Designing an Antibody Against an HTH Psq-Type Domain

The target is a bacterial HTH psq-type domain-containing protein, possibly just one domain of it. Its binding site spans helices and loops, mixing many positively charged side chains with hydrophobic ones.

Target sequence: MKKILKEMSLRERFDSRGFSPQAYAKAYKVDRKTLYQVFSGEATGKKDSSNKSGDVKKIIAQLKKDKVWIGPLPWEV

Starting antibody Fv: VH: QVQLVQSGAEVKKPGASVKVSCKASGYTFTGYSFNWMRQAPGQGLEWMGWIHPGLGKTKYADKFQGRVTFTLDTSISTAYMELSRLRSDDTAVYYCARDNSGIDTLAYWGQGTLVTVSS VL: DVVMTQSPLSLPVTLGQPASISCRSSQSLQSSSSDSYLHWYLQKPGQSPQLLIYKVSNRYSGVPDRFSGSGSGTDFTLKISRVEAEDVGVYYCMQDSYLSYTFGQGTKLEIK

Predicted structure:
């Protein structure tokens, strides 16, 4: 039984498109650990976050282009 | 500006194959999926699937699985749709399209390619 | 797949009069969060489809304010407050709330 896309978790939407974290991180040259931290919510990309990884924003921006990230980008709110 | 420019009209016989191209400009080719649609004469739009240039992933709508193949030539920023074992009911205008990530839906469409399948 | 059903399929309208097009989905497009991913396109004679309304009620760039969209769940409506000659064409609703895109059958708007 399929959920509507907006009710899926970020990771569920990622997986539903057939992506793998390893392949995704390699294709966009981003840190795989950081990608998992985005999925878990440990890395948020918010404007005022102390998150020092440059990869967090790069990951979220690409997930938005791939329709995996739904809604506004965290640094724009 | 994002532009999608498609190859010209084609006339084919039943049983043949056709390959339609869609050349992209104005954005990073590998950053966005291409979607393919078709529209038979006097009928509505029908989604055929997508291809992800960055990951090489494809998804085909069930109706077209086994007859359609999406490919890429990244050196010229071009996507291709090939439909095999053509029948007269494959006569349609074929479109490529890309999402606008700011609004989360298809905003950029190619001009369409008429494929006519007749004896 | 989600089936999108439009009515009417043919819509003759007098210039300057309002027009209304209905779109119904076979499955809810409503999530617990808010916006439904239901969109409207216009295909003018001899042209590619062009986006009019995205996510139920948002006008795309350059779309006149006489176009409006509304609805929720399974029932959606596109309205044109005063039809102009340039509005002639086929109107499609489309959903991308699930992994596949589906379009309505289209509504051909004509000036009578």
């Amino acid at each position: 039984m399929k959920k509507i896309l907006k009710e899926m978790s970020l990771r569920e939407r990622f997986d539903s498109r057939g992506f793998s974290p390893q392949a995704y991180a390699k294709a966009y040259k981003v840190d795989r650990k950081t990608l998992y931290q985005v999925f878990s919510g440990e890395a948020t990309g918010k404007k005022d976050s102390s998150n020092k990884s440059g990869d967090v924003k790069k990951i979220i921006a690409q997930l938005k282009k791939d329709k995996v990230w739904i809604g506004p980008l965290p640094w724009e709110v | 500006q994002v532009q999608l420019v498609q190859s010209g009209a084609e006339v084919k016989k039943p049983g043949a194959s056709v390959k339609v191209s869609c050349k992209a400009s104005g954005y990073t080719f590998t950053g966005y999926s291409f979607n393919w649609m078709r529209q038979a004469p006097g009928q509505g739009l029908e989604w055929m699937g997508w291809i992800h240039p960055g990951l090489g992933k494809t998804k085909y709508a069930d109706k077209f699985q086994g007859r359609v193949t999406f490919t890429l030539d990244t050196s010229i920023s071009t996507a291709y749709m090939e439909l095999s074992r053509l029948r007269s009911d494959d006569t349609a205008v074929y479109y490529c399209a890309r999402d606008n990530s700011g609004i989360d839906t298809l905003a950029y469409w190619g001009q369409g390619t008429l494929v006519t399948v007749s004896s | 797949d989600v089936v999108m059903t439009q009515s009417p399929l043919s819509l003759p309208v007098t210039l300057g009069q309002p027009a209304s097009i209905s779109c119904r989905s076979s499955q809810s497009l409503q999530s617990s969060s808010s916006d439904s991913y239901l969109h409207w396109y216009l295909q003018k004679p001899g042209q590619s489809p062009q986006l009019l309304i995205y996510k139920v009620s948002n006008r795309y760039s350059g779309v006149p304010d006489r176009f409006s969209g509304s609805g929720s769940g399974t029932d959606f409506t596109l309205k044109i407050s005063r039809v102009e000659a340039e509005d002639v064409g086929v109107y499609y609703c489309m959903q991308d709330s699930y992994l596949s895109y589906t379009f309505g059958q289209g509504t051909k708007l004509e000036i009578k």

All structures and binding outcomes here are computed predictions, and none comes from an experiment. Antibody residues are marked HC (heavy chain) or LC (light chain), unmarked residues are the target's, and numbering runs sequentially along each chain. Each mutant is made from and compared with the best design so far, the incumbent.

What happens with HC G31→I + LC S97→N? The glycine's backbone hydrogen-bonds to Q62, while the serine rests against I4 and shares a backbone hydrogen bond with L5. The mutant ranks far lower. It yields no reliable pose, so contacts cannot tell us which substitution is responsible.

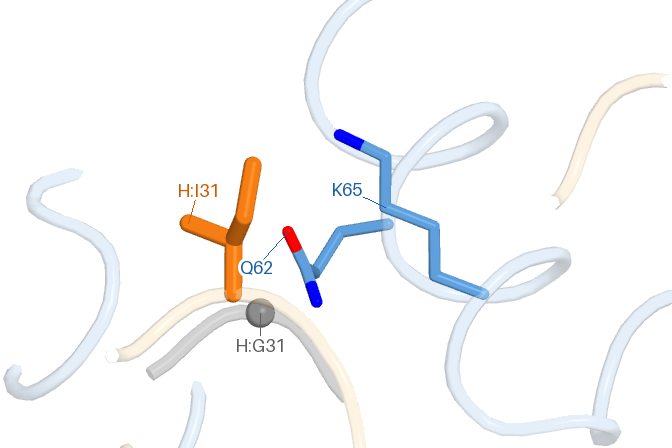
HC G31→I near Q62 and K65, with the old side chain gray, the new one orange and target residues blue. Each close-up shows one of several predicted models, with close polar atoms joined by dashes; the text follows the consensus of the predictions, so the two can differ.

HC D99 forms a salt bridge with K67, so what does HC D99→T do? Predicted binding is stronger, and this becomes the incumbent. Threonine only grazes K65 and K67, which does not explain the gain. Perhaps K67, also paired with LC D96, has little use for another acid that is costly to strip of water.

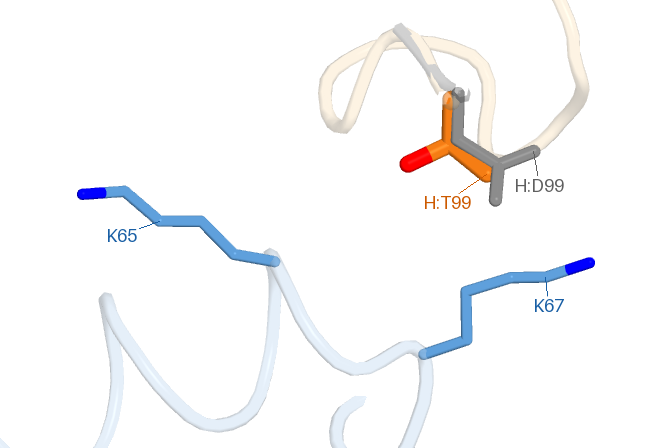
HC D99→T beside K65 and K67.

How about HC G54→F + HC T99→W, replacing a glycine that brushes A27 and Y28 along with that threonine? The pair ranks lower. Phenylalanine lies against A27 and Y28 and tryptophan against K67, but HC L55 loses A23 and HC D104 loses its backbone hydrogen bond to K67. The added bulk may displace its neighbors.

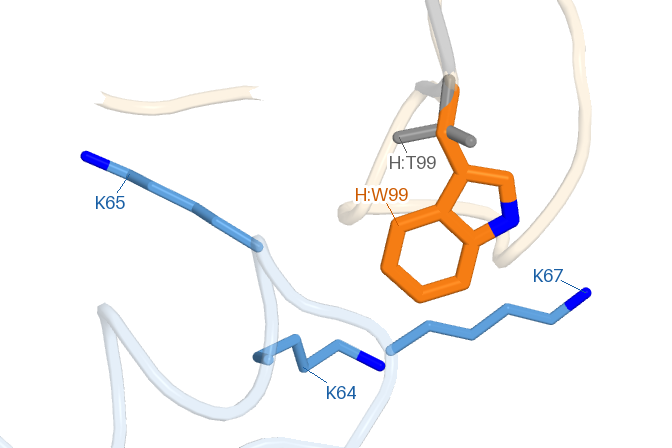
HC T99→W with K64, K65 and K67.

HC T30 hydrogen-bonds to Y28 through its backbone, and HC K57 lies along G18 and F19. What follows from HC T30→Q + HC K57→S? The change is predicted to be deleterious. Glutamine keeps the bond, but serine scarcely reaches F19, so lost packing is a plausible cause.

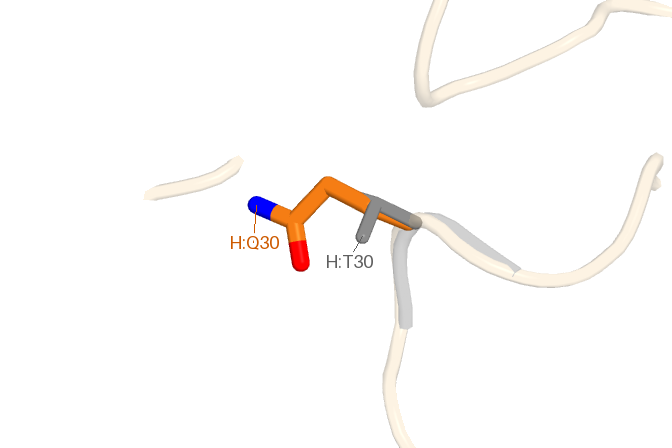
HC T30→Q, with no target residue close enough to draw.

What would you expect of HC S33→D + LC Y37→F, where the serine has no steady partner and the tyrosine only skims I70? It is predicted to stabilize the complex, and both substitutions are kept. Aspartate forms a salt bridge with R17 despite the like charge of nearby D66, and phenylalanine settles against K6 and I70. Elsewhere HC L55 gains A27 and LC L99 loses S16. Either substitution could supply the benefit.

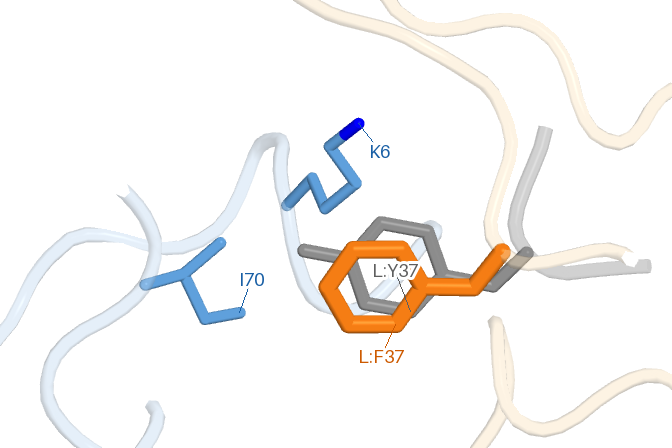
LC Y37→F beside K6 and I70.

LC Y98 covers K2, K3 and I4. How does LC Y98→W fare? Predicted binding is much weaker. Tryptophan holds K3 and I4 but not K2. Although some contacts form elsewhere, LC S97 loses I4 and LC D35 loses its hydrogen bond to K6, suggesting that the larger ring unsettles the grip on the target's N-terminal stretch.

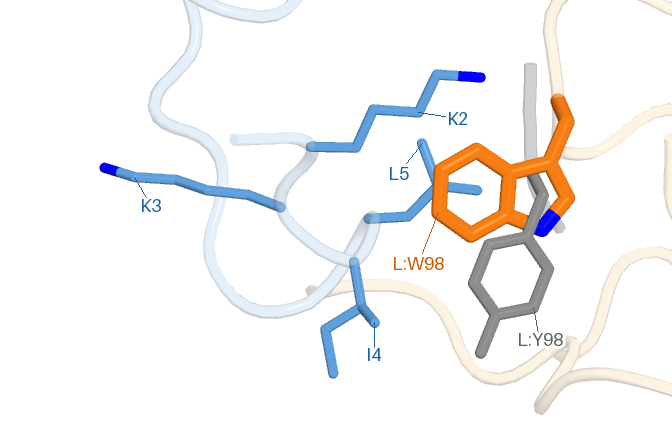
LC Y98→W with K2, K3, I4 and L5.

And HC G54→P, at the glycine lightly touching A27 and Y28? This ranks lower. Proline presses on Y28, while the backbone hydrogen bond from HC T30 to that residue disappears. The loop may need glycine's small size or flexibility.

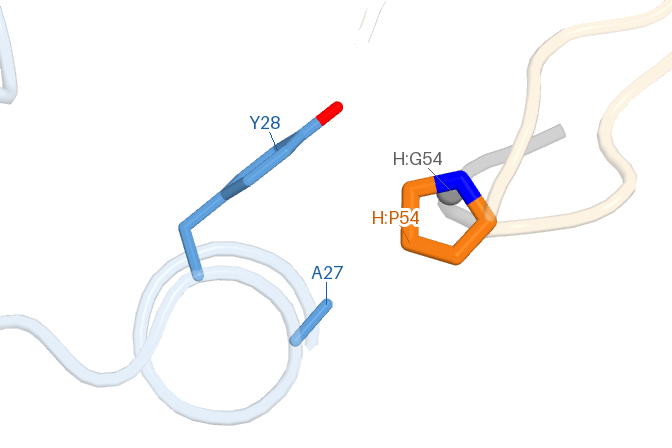
HC G54→P next to A27 and Y28.

What comes of HC N100→D + LC L29→F, when the asparagine has no steady target contact and the leucine just brushes I4? The mutant ranks higher and becomes the incumbent. Neither new residue touches the target any more than before, but LC L99 gains S16 and R17, while HC D104 loses its backbone bond to K67. The benefit is presumably indirect, through loop shape or added negative charge near a basic target.

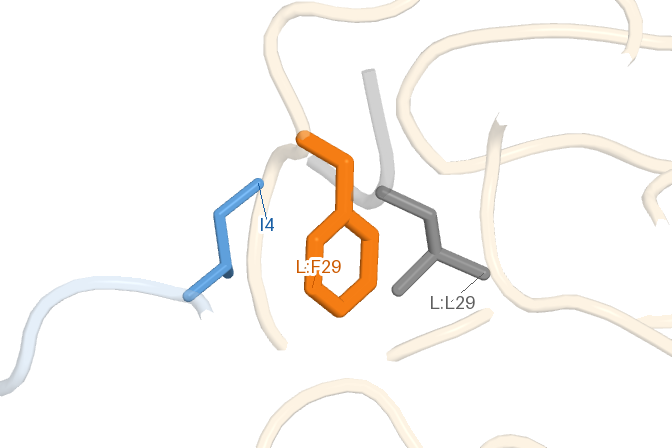
LC L29→F near I4.

HC Y32 leans on K65. What does HC Y32→E bring? It is predicted to destabilize the complex greatly. Glutamate forms a salt bridge with K67, but the pose shifts, and HC T30 and HC G31 lose their backbone bonds to Y28 and Q62. The aromatic ring probably helps hold this loop in register.

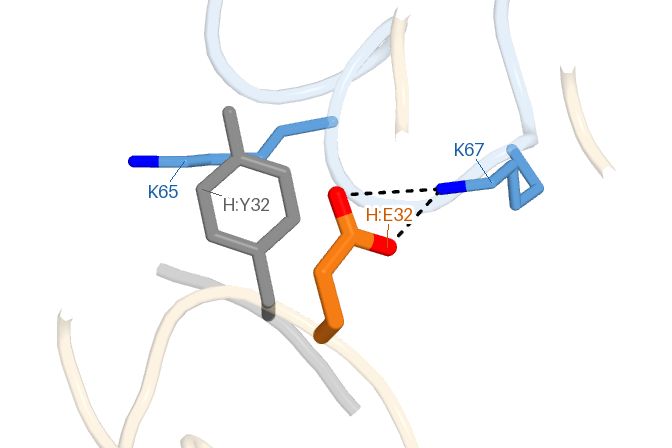
HC Y32→E with K65 and K67.

Where does HC K57→V + HC D104→W land, given that the lysine contacts G18 and F19 and the aspartate pairs with K64? It ranks lower than the incumbent. Valine keeps both contacts, and tryptophan touches K64, K67 and I70 while hydrogen-bonding to the K64 backbone. That packing may not repay the lost salt bridge, though valine could share the blame.

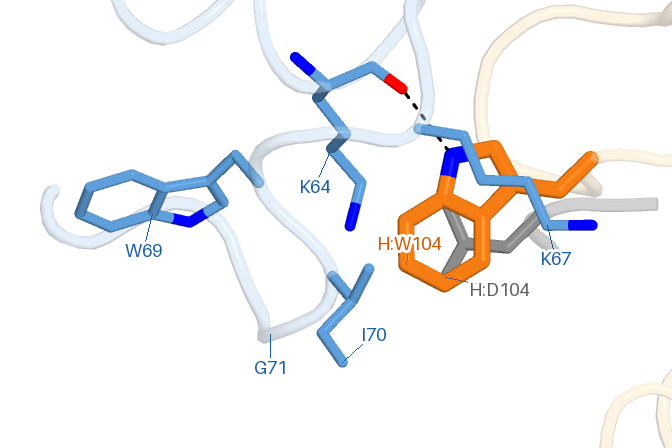
HC D104→W among K64, K67, W69, I70 and G71.

LC F29 grazes I4, and LC Y98 spans K2 to I4. What of LC F29→H + LC Y98→K? Predicted binding is far weaker. With no trustworthy pose, we can only guess that lysine is unwelcome beside K2 and K3.

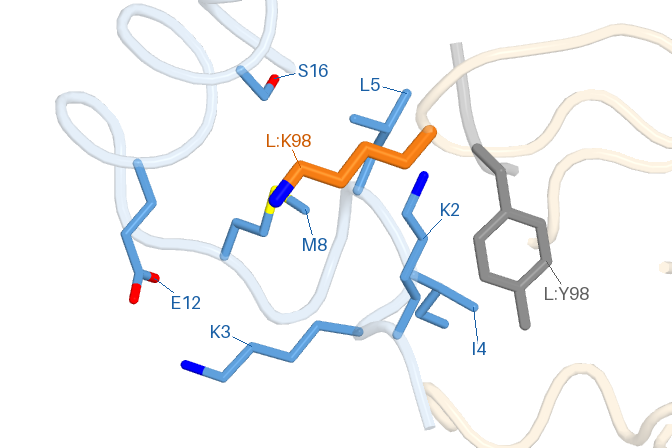
LC Y98→K laid onto the earlier design's pose, with target residues including K2, K3, I4 and L5.

What if we make HC H52→R, where histidine sits against F19 and Y28 and hydrogen-bonds to Y28 and D66? The substitution is predicted to be strongly deleterious, and no dependable pose emerges. Arginine could in principle pair with D66, but it is probably too long for the space the compact ring fills.

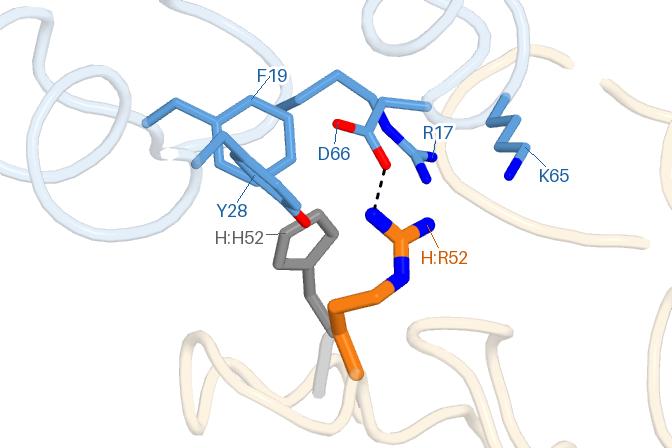
HC H52→R amid R17, F19, Y28, K65 and D66.

HC G31 bonds to Q62 through its backbone, and HC W50 lies against R17. How does HC G31→D + HC W50→Q compare? It ranks about the same, so the incumbent stays. Aspartate keeps the bond and adds a salt bridge with K65, while glutamine hardly reaches R17. A gain and a loss may cancel.

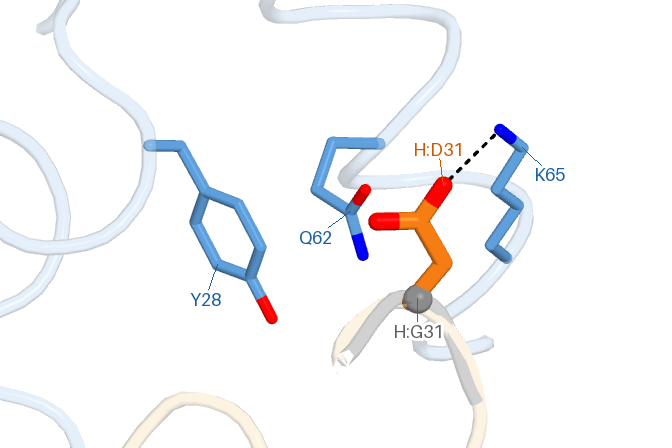
HC G31→D with Y28, Q62 and K65.

What is the effect of HC T30→N + HC Y32→F, at the backbone bond to Y28 and the ring against K65? It is predicted to be neutral and is not kept. Both contacts survive, suggesting that the tyrosine's hydroxyl is dispensable.

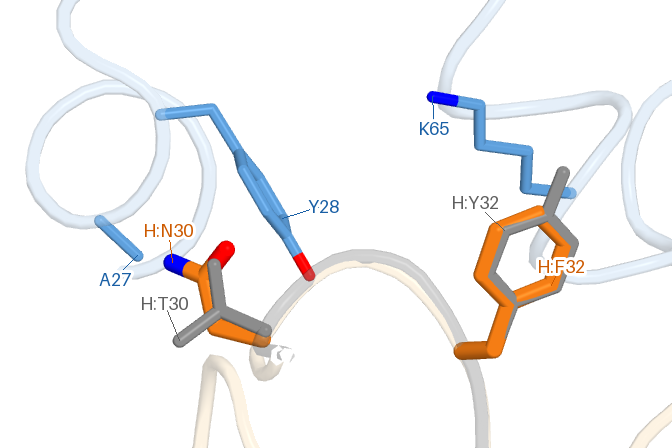
HC T30→N + HC Y32→F with A27, Y28 and K65.

How does HC G54→P + LC D35→N turn out, given a glycine skimming A27 and Y28 and an aspartate whose backbone bonds to K6? It ranks far lower. Proline again meets Y28, and asparagine keeps the bond, so contacts explain little. Proline alone costs less in an earlier incumbent, hinting that the negative charge near K6 matters too.

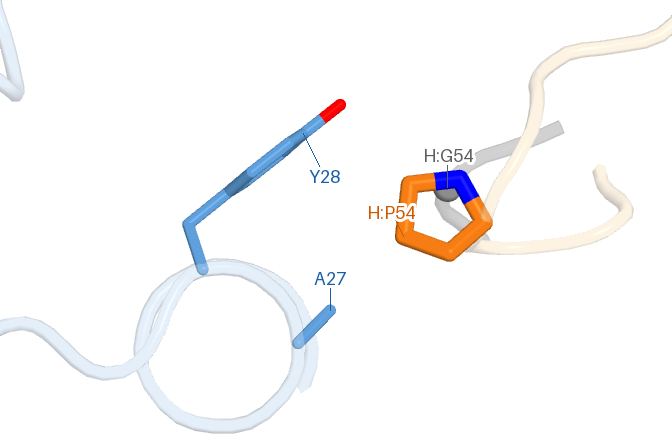
HC G54→P beside A27 and Y28.

HC L55 nestles among F19, A23, Y24, A27 and Y28, and the HC T30 backbone bonds to Y28. What would HC T30→L + HC L55→W do? It is predicted to destabilize the complex severely. There is no credible pose to inspect, but tryptophan may overfill the hydrophobic patch.

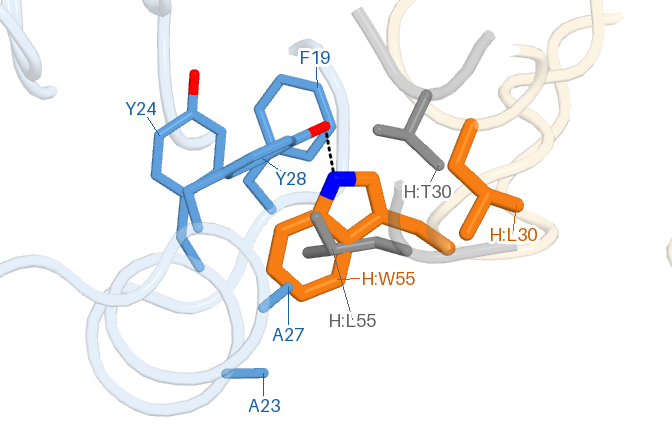
HC T30→L + HC L55→W with F19, A23, Y24, A27 and Y28.

And HC K57→I, at the lysine lying across G18 and F19? Predicted binding is essentially unchanged, and the incumbent remains. Isoleucine still contacts F19, so nonpolar contact seems to matter more here than charge.

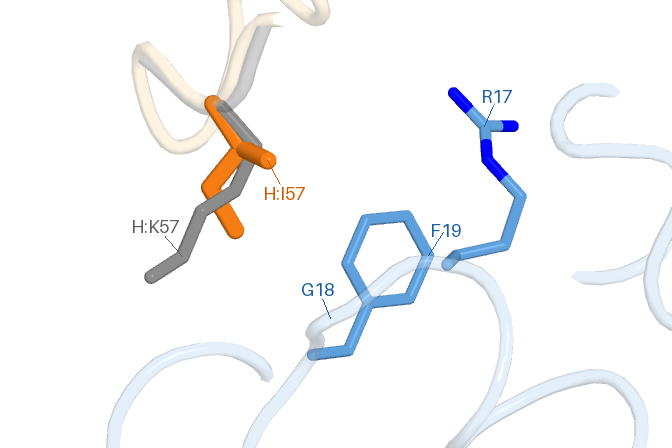
HC K57→I near R17, G18 and F19.

What do we get from HC G102→D + LC F29→Q, whose old residues lightly touch K64 and I4 respectively? The mutant ranks lower. Neither new residue holds a steady target contact. HC D104 trades its K64 salt bridge for a backbone bond to K67, LC D35 loses its bond to K6, and LC F37 loses I70, which points to altered loop shapes.

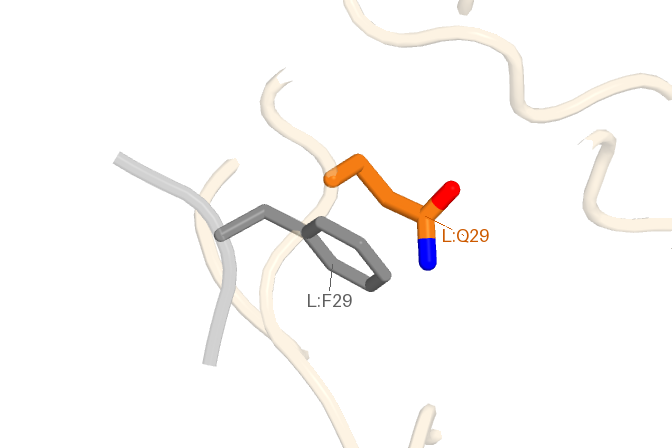
LC F29→Q, with the old binder laid onto the new pose and no target residue close enough to draw.

The best design overall carries HC S33→D + HC D99→T + HC N100→D + LC L29→F + LC Y37→F. It ranks far higher than the start, and its interface is predicted with confidence.

Final sequence: VH: QVQLVQSGAEVKKPGASVKVSCKASGYTFTGYDFNWMRQAPGQGLEWMGWIHPGLGKTKYADKFQGRVTFTLDTSISTAYMELSRLRSDDTAVYYCARTDSGIDTLAYWGQGTLVTVSS VL: DVVMTQSPLSLPVTLGQPASISCRSSQSFQSSSSDSFLHWYLQKPGQSPQLLIYKVSNRYSGVPDRFSGSGSGTDFTLKISRVEAEDVGVYYCMQDSYLSYTFGQGTKLEIK

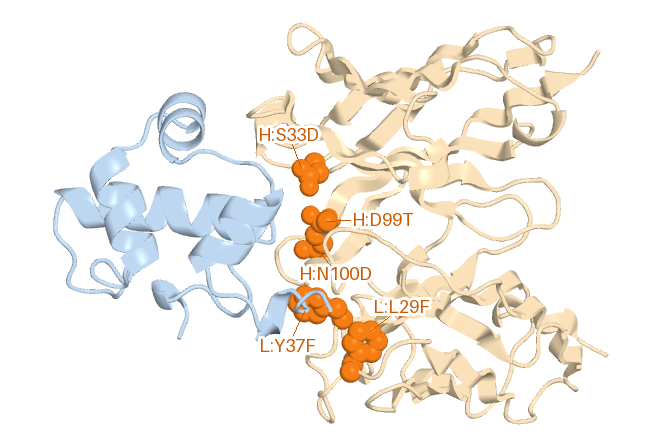
The whole final complex, with the target pale blue, the binder pale orange and side chains that differ from the start as orange spheres.

So what does this target want? Around F19 and Y28, the predictions favor a close fit: a medium hydrophobic side chain at HC L55, a compact hydrogen-bonding ring at HC H52, glycine at HC 54, and enough side chain at HC 57 to reach F19. They favor aromatic rings against lysines, with HC Y32 (or phenylalanine) on K65, LC F37 on K6 and I70, and LC Y98 along K2 to I4. Backbone hydrogen bonds from HC T30, HC G31, LC D35 and LC S97 appear to hold the loops in place.

The favored design also pairs acids with basic residues: HC D33 with R17, HC D104 with K64 and LC D96 with K67. Yet placement matters, since threonine outranks aspartate at HC 99 and tyrosine far outranks glutamate at HC 32. The predictions argue against arginine at HC 52, proline at HC 54, tryptophan at LC 98 and, more tentatively, any bulk that wins new contacts at the expense of established ones.